# Designing a nanobody against a bacterial DUF433 domain-containing protein

Target sequence: MDWKTYIHSDPKILLGKPVIKGTRLSVEFILGLFSEGWTEQQVLENYPTLNTRSIQAVFAFAAECLKDDVYYTSLLSEVG

Starting nanobody, numbered sequentially along the chain: EVQLVESGGGVVQPGGSLRLSCAASGFLSSIDALYWYRQAAGIERELIASITSDGVTYYVDSVKGRFTISRDNSENTMYLQMNSLRAEDTGLYYCAAEAVVRSDPRKYIYYWGQGTLVTVSS

In silico complex, binder last:
Amino acid sequence: MDWKTYIHSDPKILLGKPVIKGTRLSVEFILGLFSEGWTEQQVLENYPTLNTRSIQAVFAFAAECLKDDVYYTSLLSEVG
Amino acid sequence: EVQLVESGGGVVQPGGSLRLSCAASGFLSSIDALYWYRQAAGIERELIASITSDGVTYYVDSVKGRFTISRDNSENTMYLQMNSLRAEDTGLYYCAAEAVVRSDPRKYIYYWGQGTLVTVSS
Repeated sequence: MDWKTYIHSDPKILLGKPVIKGTRLSVEFILGLFSEGWTEQQVLENYPTLNTRSIQAVFAFAAECLKDDVYYTSLLSEVG
Repeated sequence: EVQLVESGGGVVQPGGSLRLSCAASGFLSSIDALYWYRQAAGIERELIASITSDGVTYYVDSVKGRFTISRDNSENTMYLQMNSLRAEDTGLYYCAAEAVVRSDPRKYIYYWGQGTLVTVSS
């Protein structure tokens, strides 16, 4: 799936955080809902600006970001 | 409590123009985005235009260059100017407001109008 159809950044919106196009809902915010135990149905019912495809795009974007292992190597090492 | 009421829908010939209005009543503090959605018969409601509190506008490709979203803060009213209307623009048009909850700024509340019907027919 091509997340670029649904996700972009604009410096004027949330200081350039990745958001769903046409909204102020960031990828980070949406992932946070799922990490708190929300189901897709709950997300769609409470955030009508989202749809199944845009939620899929959030995960596709996140997966693309995680292909660069430098990110979570830093998080998983407790460098004091 | 916030209520949104759309107006300006009607029947128009292809190539014509309409201006939709979305009037808000109640307190609209902490509104971070305003939206226009369109729902054609048998199809899911879809976003067609938005304007954020940052002043950033967005349009889907099918209306870009023909539709203009604007906001008049002094009258708590949002508008959608629709030019060069086509048959495929026929549908029920909804306005929506997205508010951030002041006590929890990561929570959002959505307010919806009841919709105004636009029919483009030859």

All structures and all gains or losses in binding are computed predictions, unconfirmed by experiment.

## Tyrosines in CDR2 and CDR1

What does the binder mutation Y58R do to the starting design, our first reference?

Prediction: The variant ranks far lower. In CDR2, Tyr58 rests against the target's Lys21 and Gly22, whereas the arginine variant cannot be placed reliably. A positive charge beside that lysine may be a poor substitute for a ring.

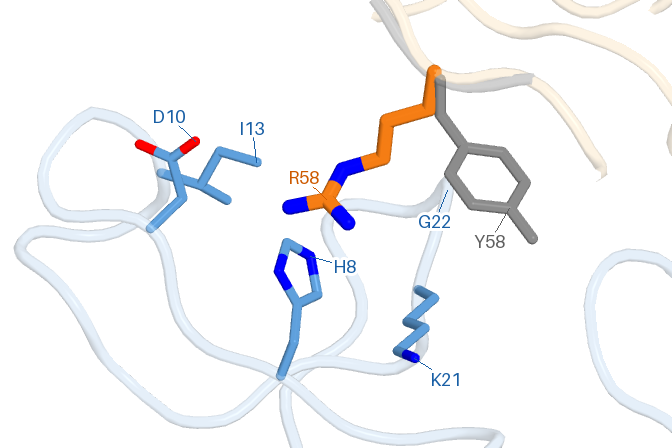
Y58R laid onto the reference pose near target Lys21 and Gly22, with the old side chain gray, the new one orange and target residues blue. Throughout, dashed lines are the polar contacts of just the one model drawn; the description keeps to bonds found in a majority of the models.

How does Y58F fare at the same position?

Prediction: It ranks about level, and the reference keeps tyrosine. Phenylalanine covers the same two target residues, suggesting that the hydroxyl adds little here.

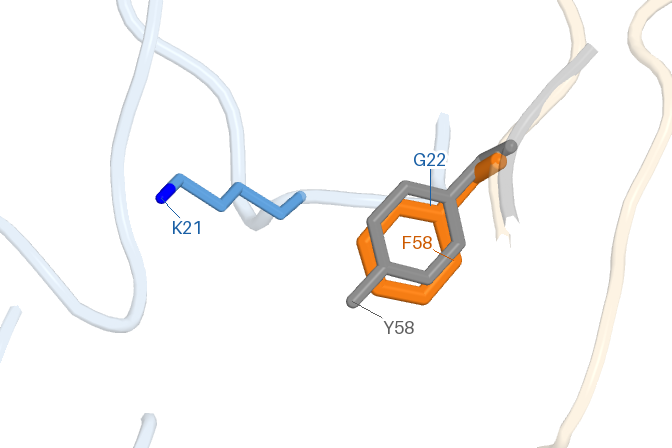
Y58F beside target Lys21 and Gly22.

What happens with Y35R, in CDR1?

Prediction: This mutation is predicted to weaken binding greatly. Tyr35 lies against the target's Thr49, and with arginine no convincing complex emerges. A flexible, charged side chain probably suits this spot poorly.

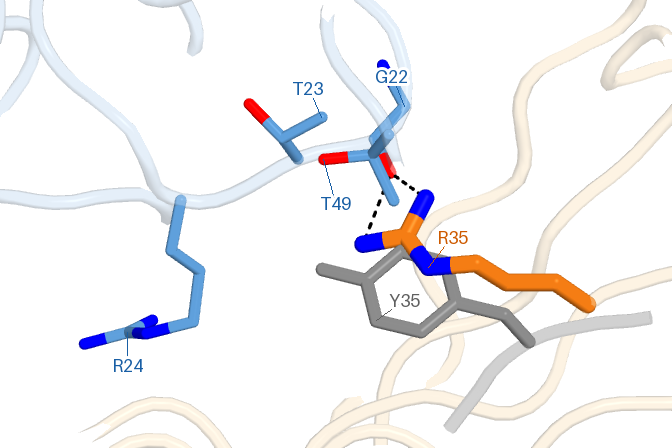
Y35R with target Gly22, Thr23, Arg24 and Thr49.

## Around the target's Arg24 and Leu25

What comes of the CDR2 pair T52Y/D54W?

Prediction: The pair is predicted to strengthen binding and is carried into a new reference. Previously, Thr52 touched the target's Arg24 and Asp54 formed a salt bridge with it. Now Tyr52 spreads over target Ile13, Thr23 and Arg24 and hydrogen-bonds to the backbone of Gly22 and Thr23, while Trp54 bonds to the backbone of target Lys12.

The binder's Asp32 also loses its salt bridge to Arg24. Broader packing and backbone hydrogen bonds seem to outweigh two charge pairs, although neither mutation can be credited alone.

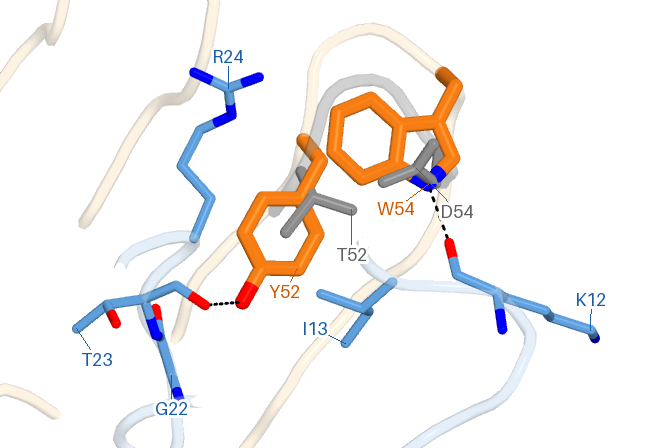
T52Y/D54W among target Lys12, Ile13, Gly22, Thr23 and Arg24.

Where does Y52D/Y108R stand against this reference?

Prediction: It is inferior by the score. Asp52 makes a salt bridge with target Arg24 but gives up the tyrosine's wider packing and hydrogen bonds, and the binder's Trp54 loses its backbone bond too. In CDR3, Tyr108 touched target Leu25 and Tyr47, while Arg108 retains only Tyr47. Either mutation, or both, could be responsible.

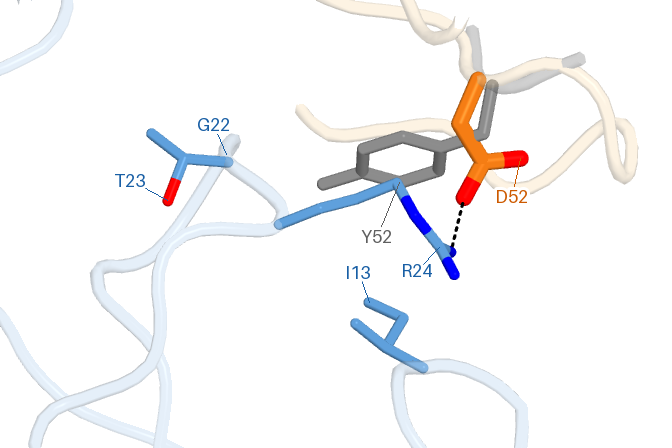
Y52D near target Ile13, Gly22, Thr23 and Arg24.

## The target loop at Pro48 and Thr49

How does the design respond to Y110F, in CDR3?

Prediction: Binding is predicted to diminish sharply. Tyr110 sits against the target's Pro48 and Thr49, but the phenylalanine variant has no dependable placement. This points to a role for the hydroxyl, though no modelled hydrogen bond explains it.

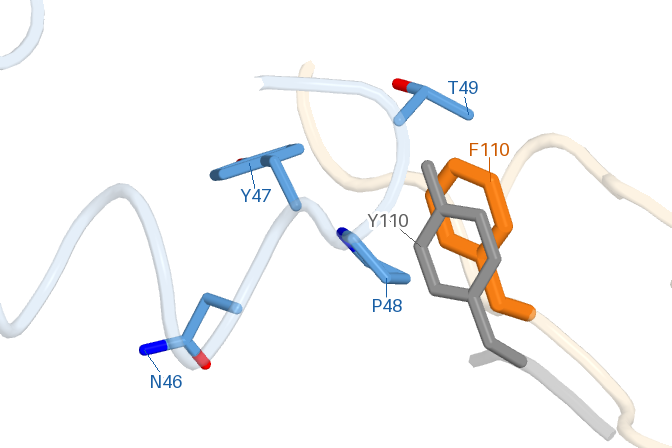
Y110F beside target Asn46, Tyr47, Pro48 and Thr49.

And what of Y110A?

Prediction: It also ranks far below the reference, with no credible bound arrangement. Alanine removes both the hydroxyl and the ring, and is presumably too short to cover the target's proline.

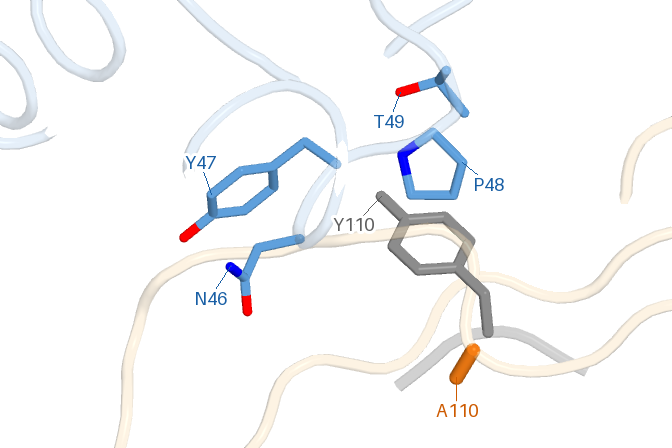
Y110A laid onto the reference pose near target Pro48 and Thr49.

What effect does Y35F have?

Prediction: The variant ranks lower. Phenylalanine preserves the contact with target Thr49, and the binder's Asp32 even regains its salt bridge to target Arg24. The tyrosine hydroxyl appears useful, for reasons the contacts do not reveal.

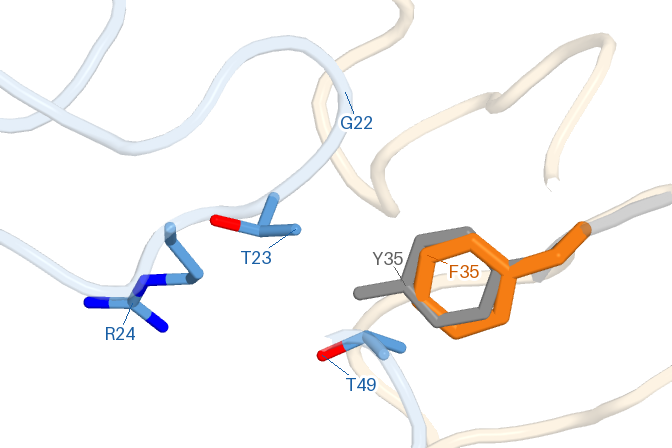
Y35F with target Gly22, Thr23, Arg24 and Thr49.

## Across the binder's three loops

What follows from A99L, in CDR3?

Prediction: It is predicted to boost binding, and joins T52Y/D54W in the reference. Neither alanine nor leucine touches the target consistently, so the effect may be indirect, perhaps through loop shape. The salt bridge from binder Asp32 to target Arg24 returns, but it also did so with Y35F, making it an incomplete explanation.

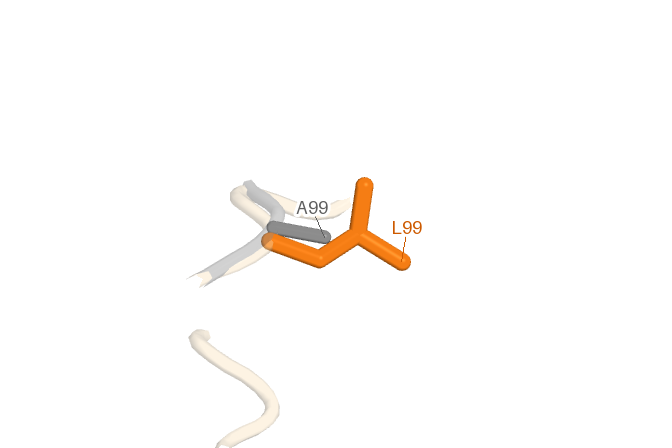
A99L, with no target residue close enough to be drawn.

Back in CDR2, how does Y58N compare?

Prediction: It is far inferior by the score. Tyr58 now contacts target His8 as well as Lys21 and Gly22, while the asparagine variant finds no trustworthy fit. Taken with the arginine and phenylalanine variants, this suggests that the aromatic ring is what matters.

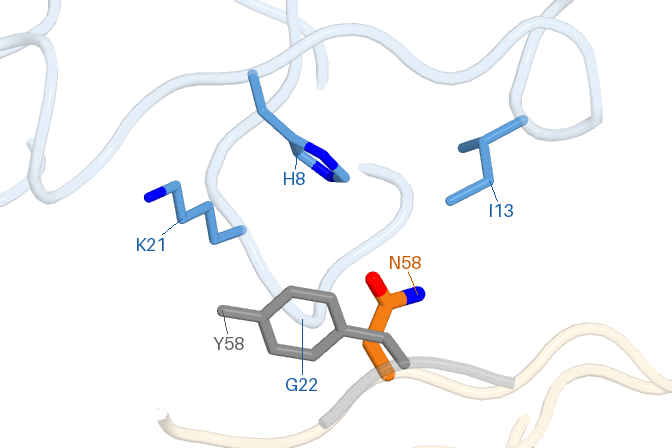
Y58N near target His8, Ile13, Lys21 and Gly22.

What does D32E/Y35Q do in CDR1?

Prediction: Together the mutations are predicted to weaken binding severely. In the reference, Asp32 pairs with target Arg24 and Tyr35 meets target Thr49; the variant's position is too uncertain to assign contacts. Losing Tyr35 is a plausible cause given the earlier variants, but its share cannot be separated from that of D32E.

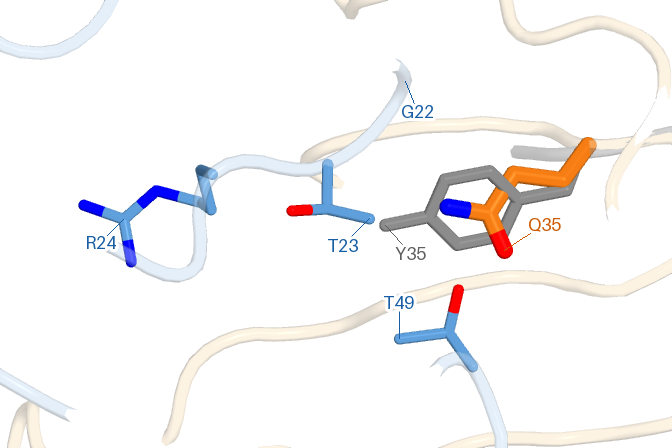
Y35Q with target Gly22, Thr23, Arg24 and Thr49.

Where does E98Q, in CDR3, rank?

Prediction: It ranks below the reference. Glu98 lies against target Arg24, whereas Gln98 only grazes target Thr49. The binder's Trp54 gains contact with Arg24, and its Tyr108 loses target Leu25. The negative charge may help hold CDR3 near the arginine, even without a modelled salt bridge.

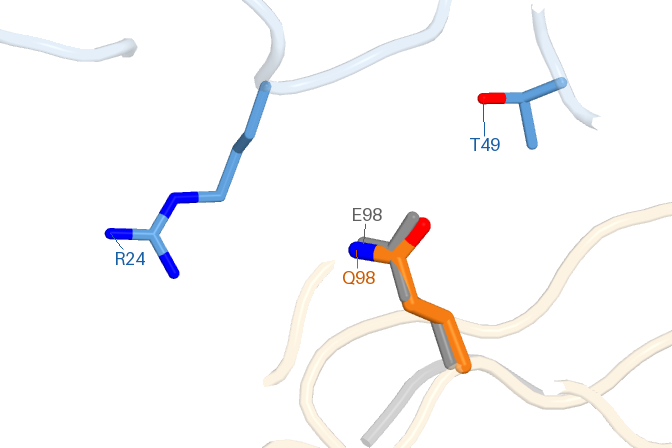
E98Q with target Arg24 and Thr49.

What about the CDR3 combination E98D/Y110Q?

Prediction: A large loss of binding is expected. Glu98 touched target Arg24 and Tyr110 covered target Pro48 and Thr49, but this variant cannot be positioned with confidence. The result fits the sensitivity of position 110, although shortening the acid at 98 may contribute.

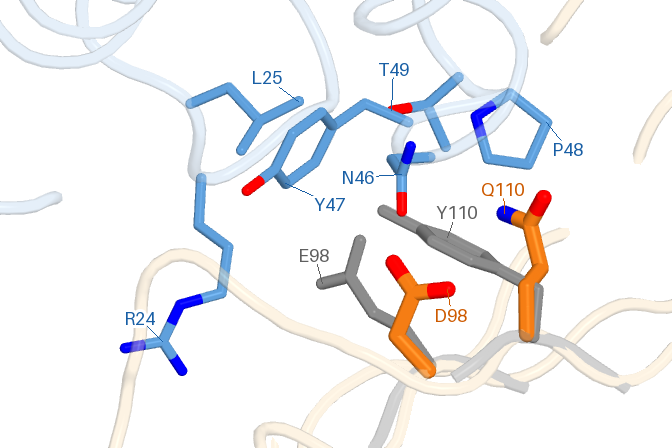
E98D/Y110Q laid onto the reference pose near target Arg24, Pro48 and Thr49.

How does Y108R behave on its own?

Prediction: It ranks much lower. Arginine keeps the tyrosine's contact with target Tyr47 but loses Leu25, while binder Trp54 picks up target Arg24. The leucine and tyrosine offer a largely hydrophobic surface, which probably accommodates a charge poorly.

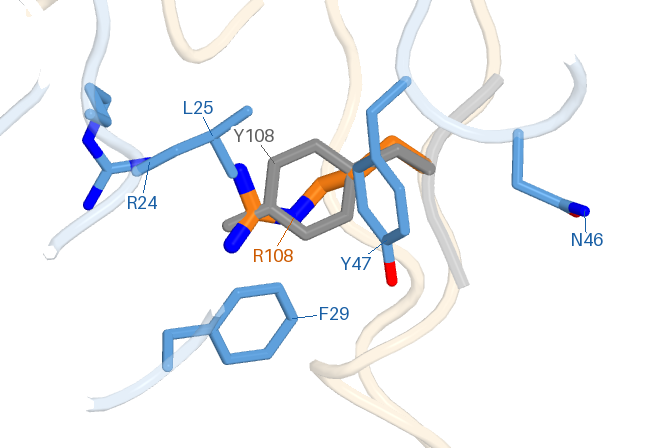
Y108R near target Leu25, Phe29 and Tyr47.

What is the effect of I31F, in CDR1?

Prediction: The variant is superior by the score and becomes the reference. Residue 31 makes no lasting target contact before or after. However, the binder's Ala33 and Trp54 now both lean on target Arg24, while Asp32 loses its salt bridge. The larger side chain may reshape the loop so that its neighbours pack around the arginine.

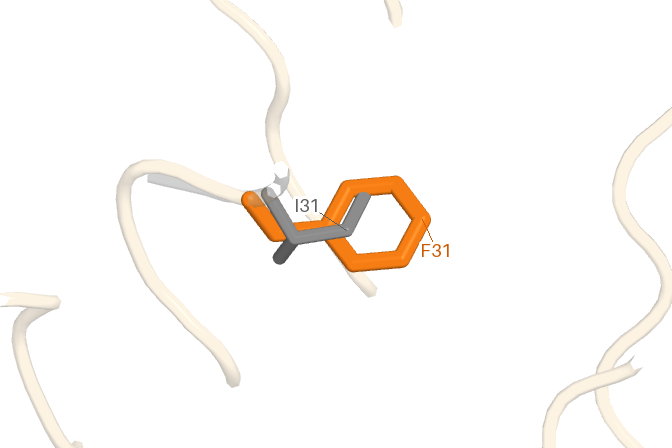
I31F, with no target residue near enough to be drawn.

## The target's Tyr47 and Lys12 patches

How does D32N/Y108I measure up?

Prediction: It is predicted to diminish binding. Asn32 touches target Arg24 as the aspartate did, but Ile108 keeps only target Tyr47 and loses Leu25. A salt bridge between the binder's framework Glu44 and target Arg53 also disappears. Isoleucine may lack the necessary reach, though this pair does not isolate its effect.

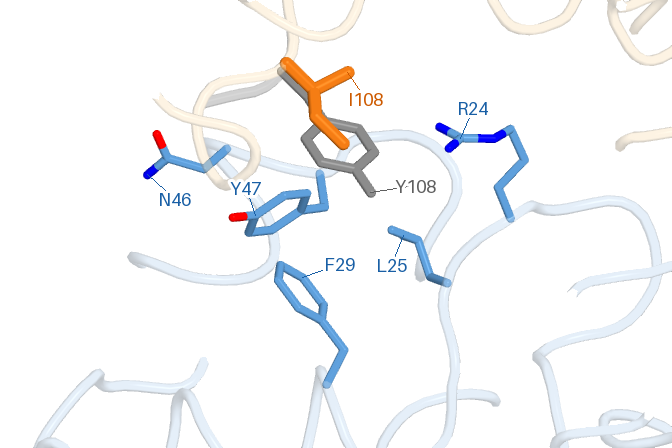
Y108I near target Leu25, Phe29 and Tyr47.

What does V56W bring to CDR2?

Prediction: This variant ranks lower. Tryptophan retains valine's contacts with target Lys12 and Ile13, and adds packing and a hydrogen bond to Asp10. Meanwhile, the binder's Ala33 and Trp54 come away from target Arg24. The extra bulk may buy local contacts at the expense of the fit nearby.

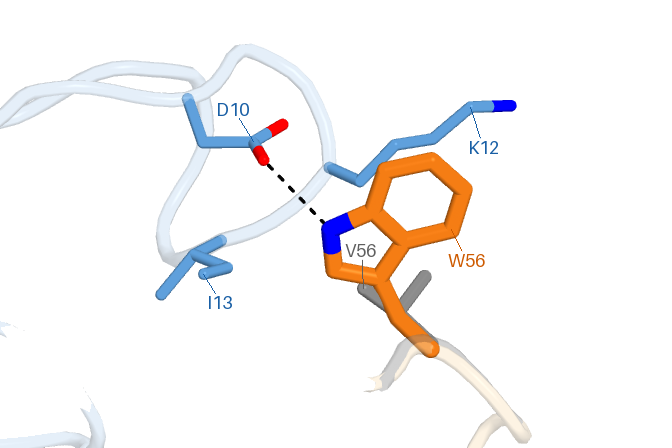
V56W beside target Asp10, Lys12 and Ile13.

How does Y108M fare in CDR3?

Prediction: Computed binding is essentially unchanged, and the reference keeps Tyr108. Methionine touches both target Leu25 and Tyr47, as tyrosine does. Since the arginine and isoleucine variants both lose Leu25, hydrophobic reach seems more important here than aromaticity.

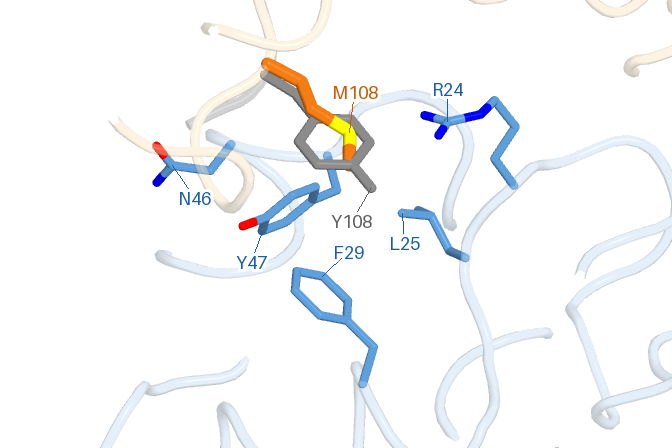
Y108M near target Leu25, Phe29 and Tyr47.

## The whole interface

The best design overall carries I31F/T52Y/D54W/A99L and ranks far higher than the starting nanobody. Its interface is predicted with moderate confidence.

Final sequence: EVQLVESGGGVVQPGGSLRLSCAASGFLSSFDALYWYRQAAGIERELIASIYSWGVTYYVDSVKGRFTISRDNSENTMYLQMNSLRAEDTGLYYCAAELVVRSDPRKYIYYWGQGTLVTVSS

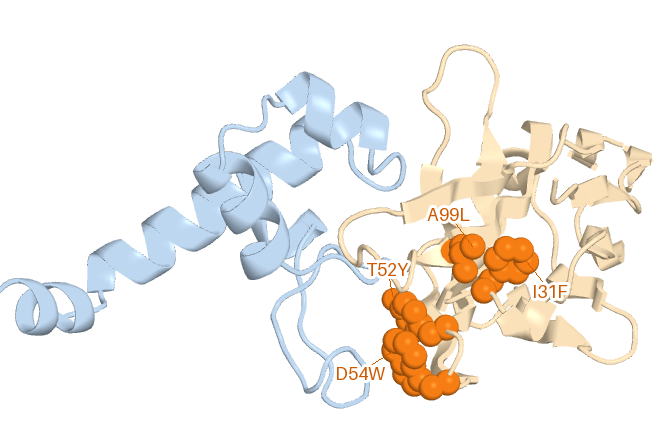
The final complex, with the target pale blue, the binder pale orange and the side chains of I31F/T52Y/D54W/A99L as orange spheres.

The predictions favor a binder whose CDR2 covers the target's Lys12–Ile13 and Lys21–Arg24 loop segments with aromatic side chains and hydrogen-bonds to their backbone. Binder Tyr52 and Trp54 do this as a pair, alongside tyrosine or phenylalanine at 58 and a compact valine at 56. Phe31 and Leu99 appear to help indirectly.

Around the target's Pro48 and Thr49, the predictions favor tyrosine specifically at binder positions 35 and 110. Position 108 suits a hydrophobic side chain long enough to span target Leu25 and Tyr47, and glutamate is preferred at 98. The binder's Glu44, Leu47, Ser50, Arg106 and Trp112 also make modelled contacts, but no variant tests them.

The changes to avoid are arginine at 35, 58 or 108, loss of the ring at 58, loss of the hydroxyl at 35 or 110, and tryptophan at 56. Salt bridges to target Arg24 need not be preserved, since the highest-ranked design packs around that arginine without forming one.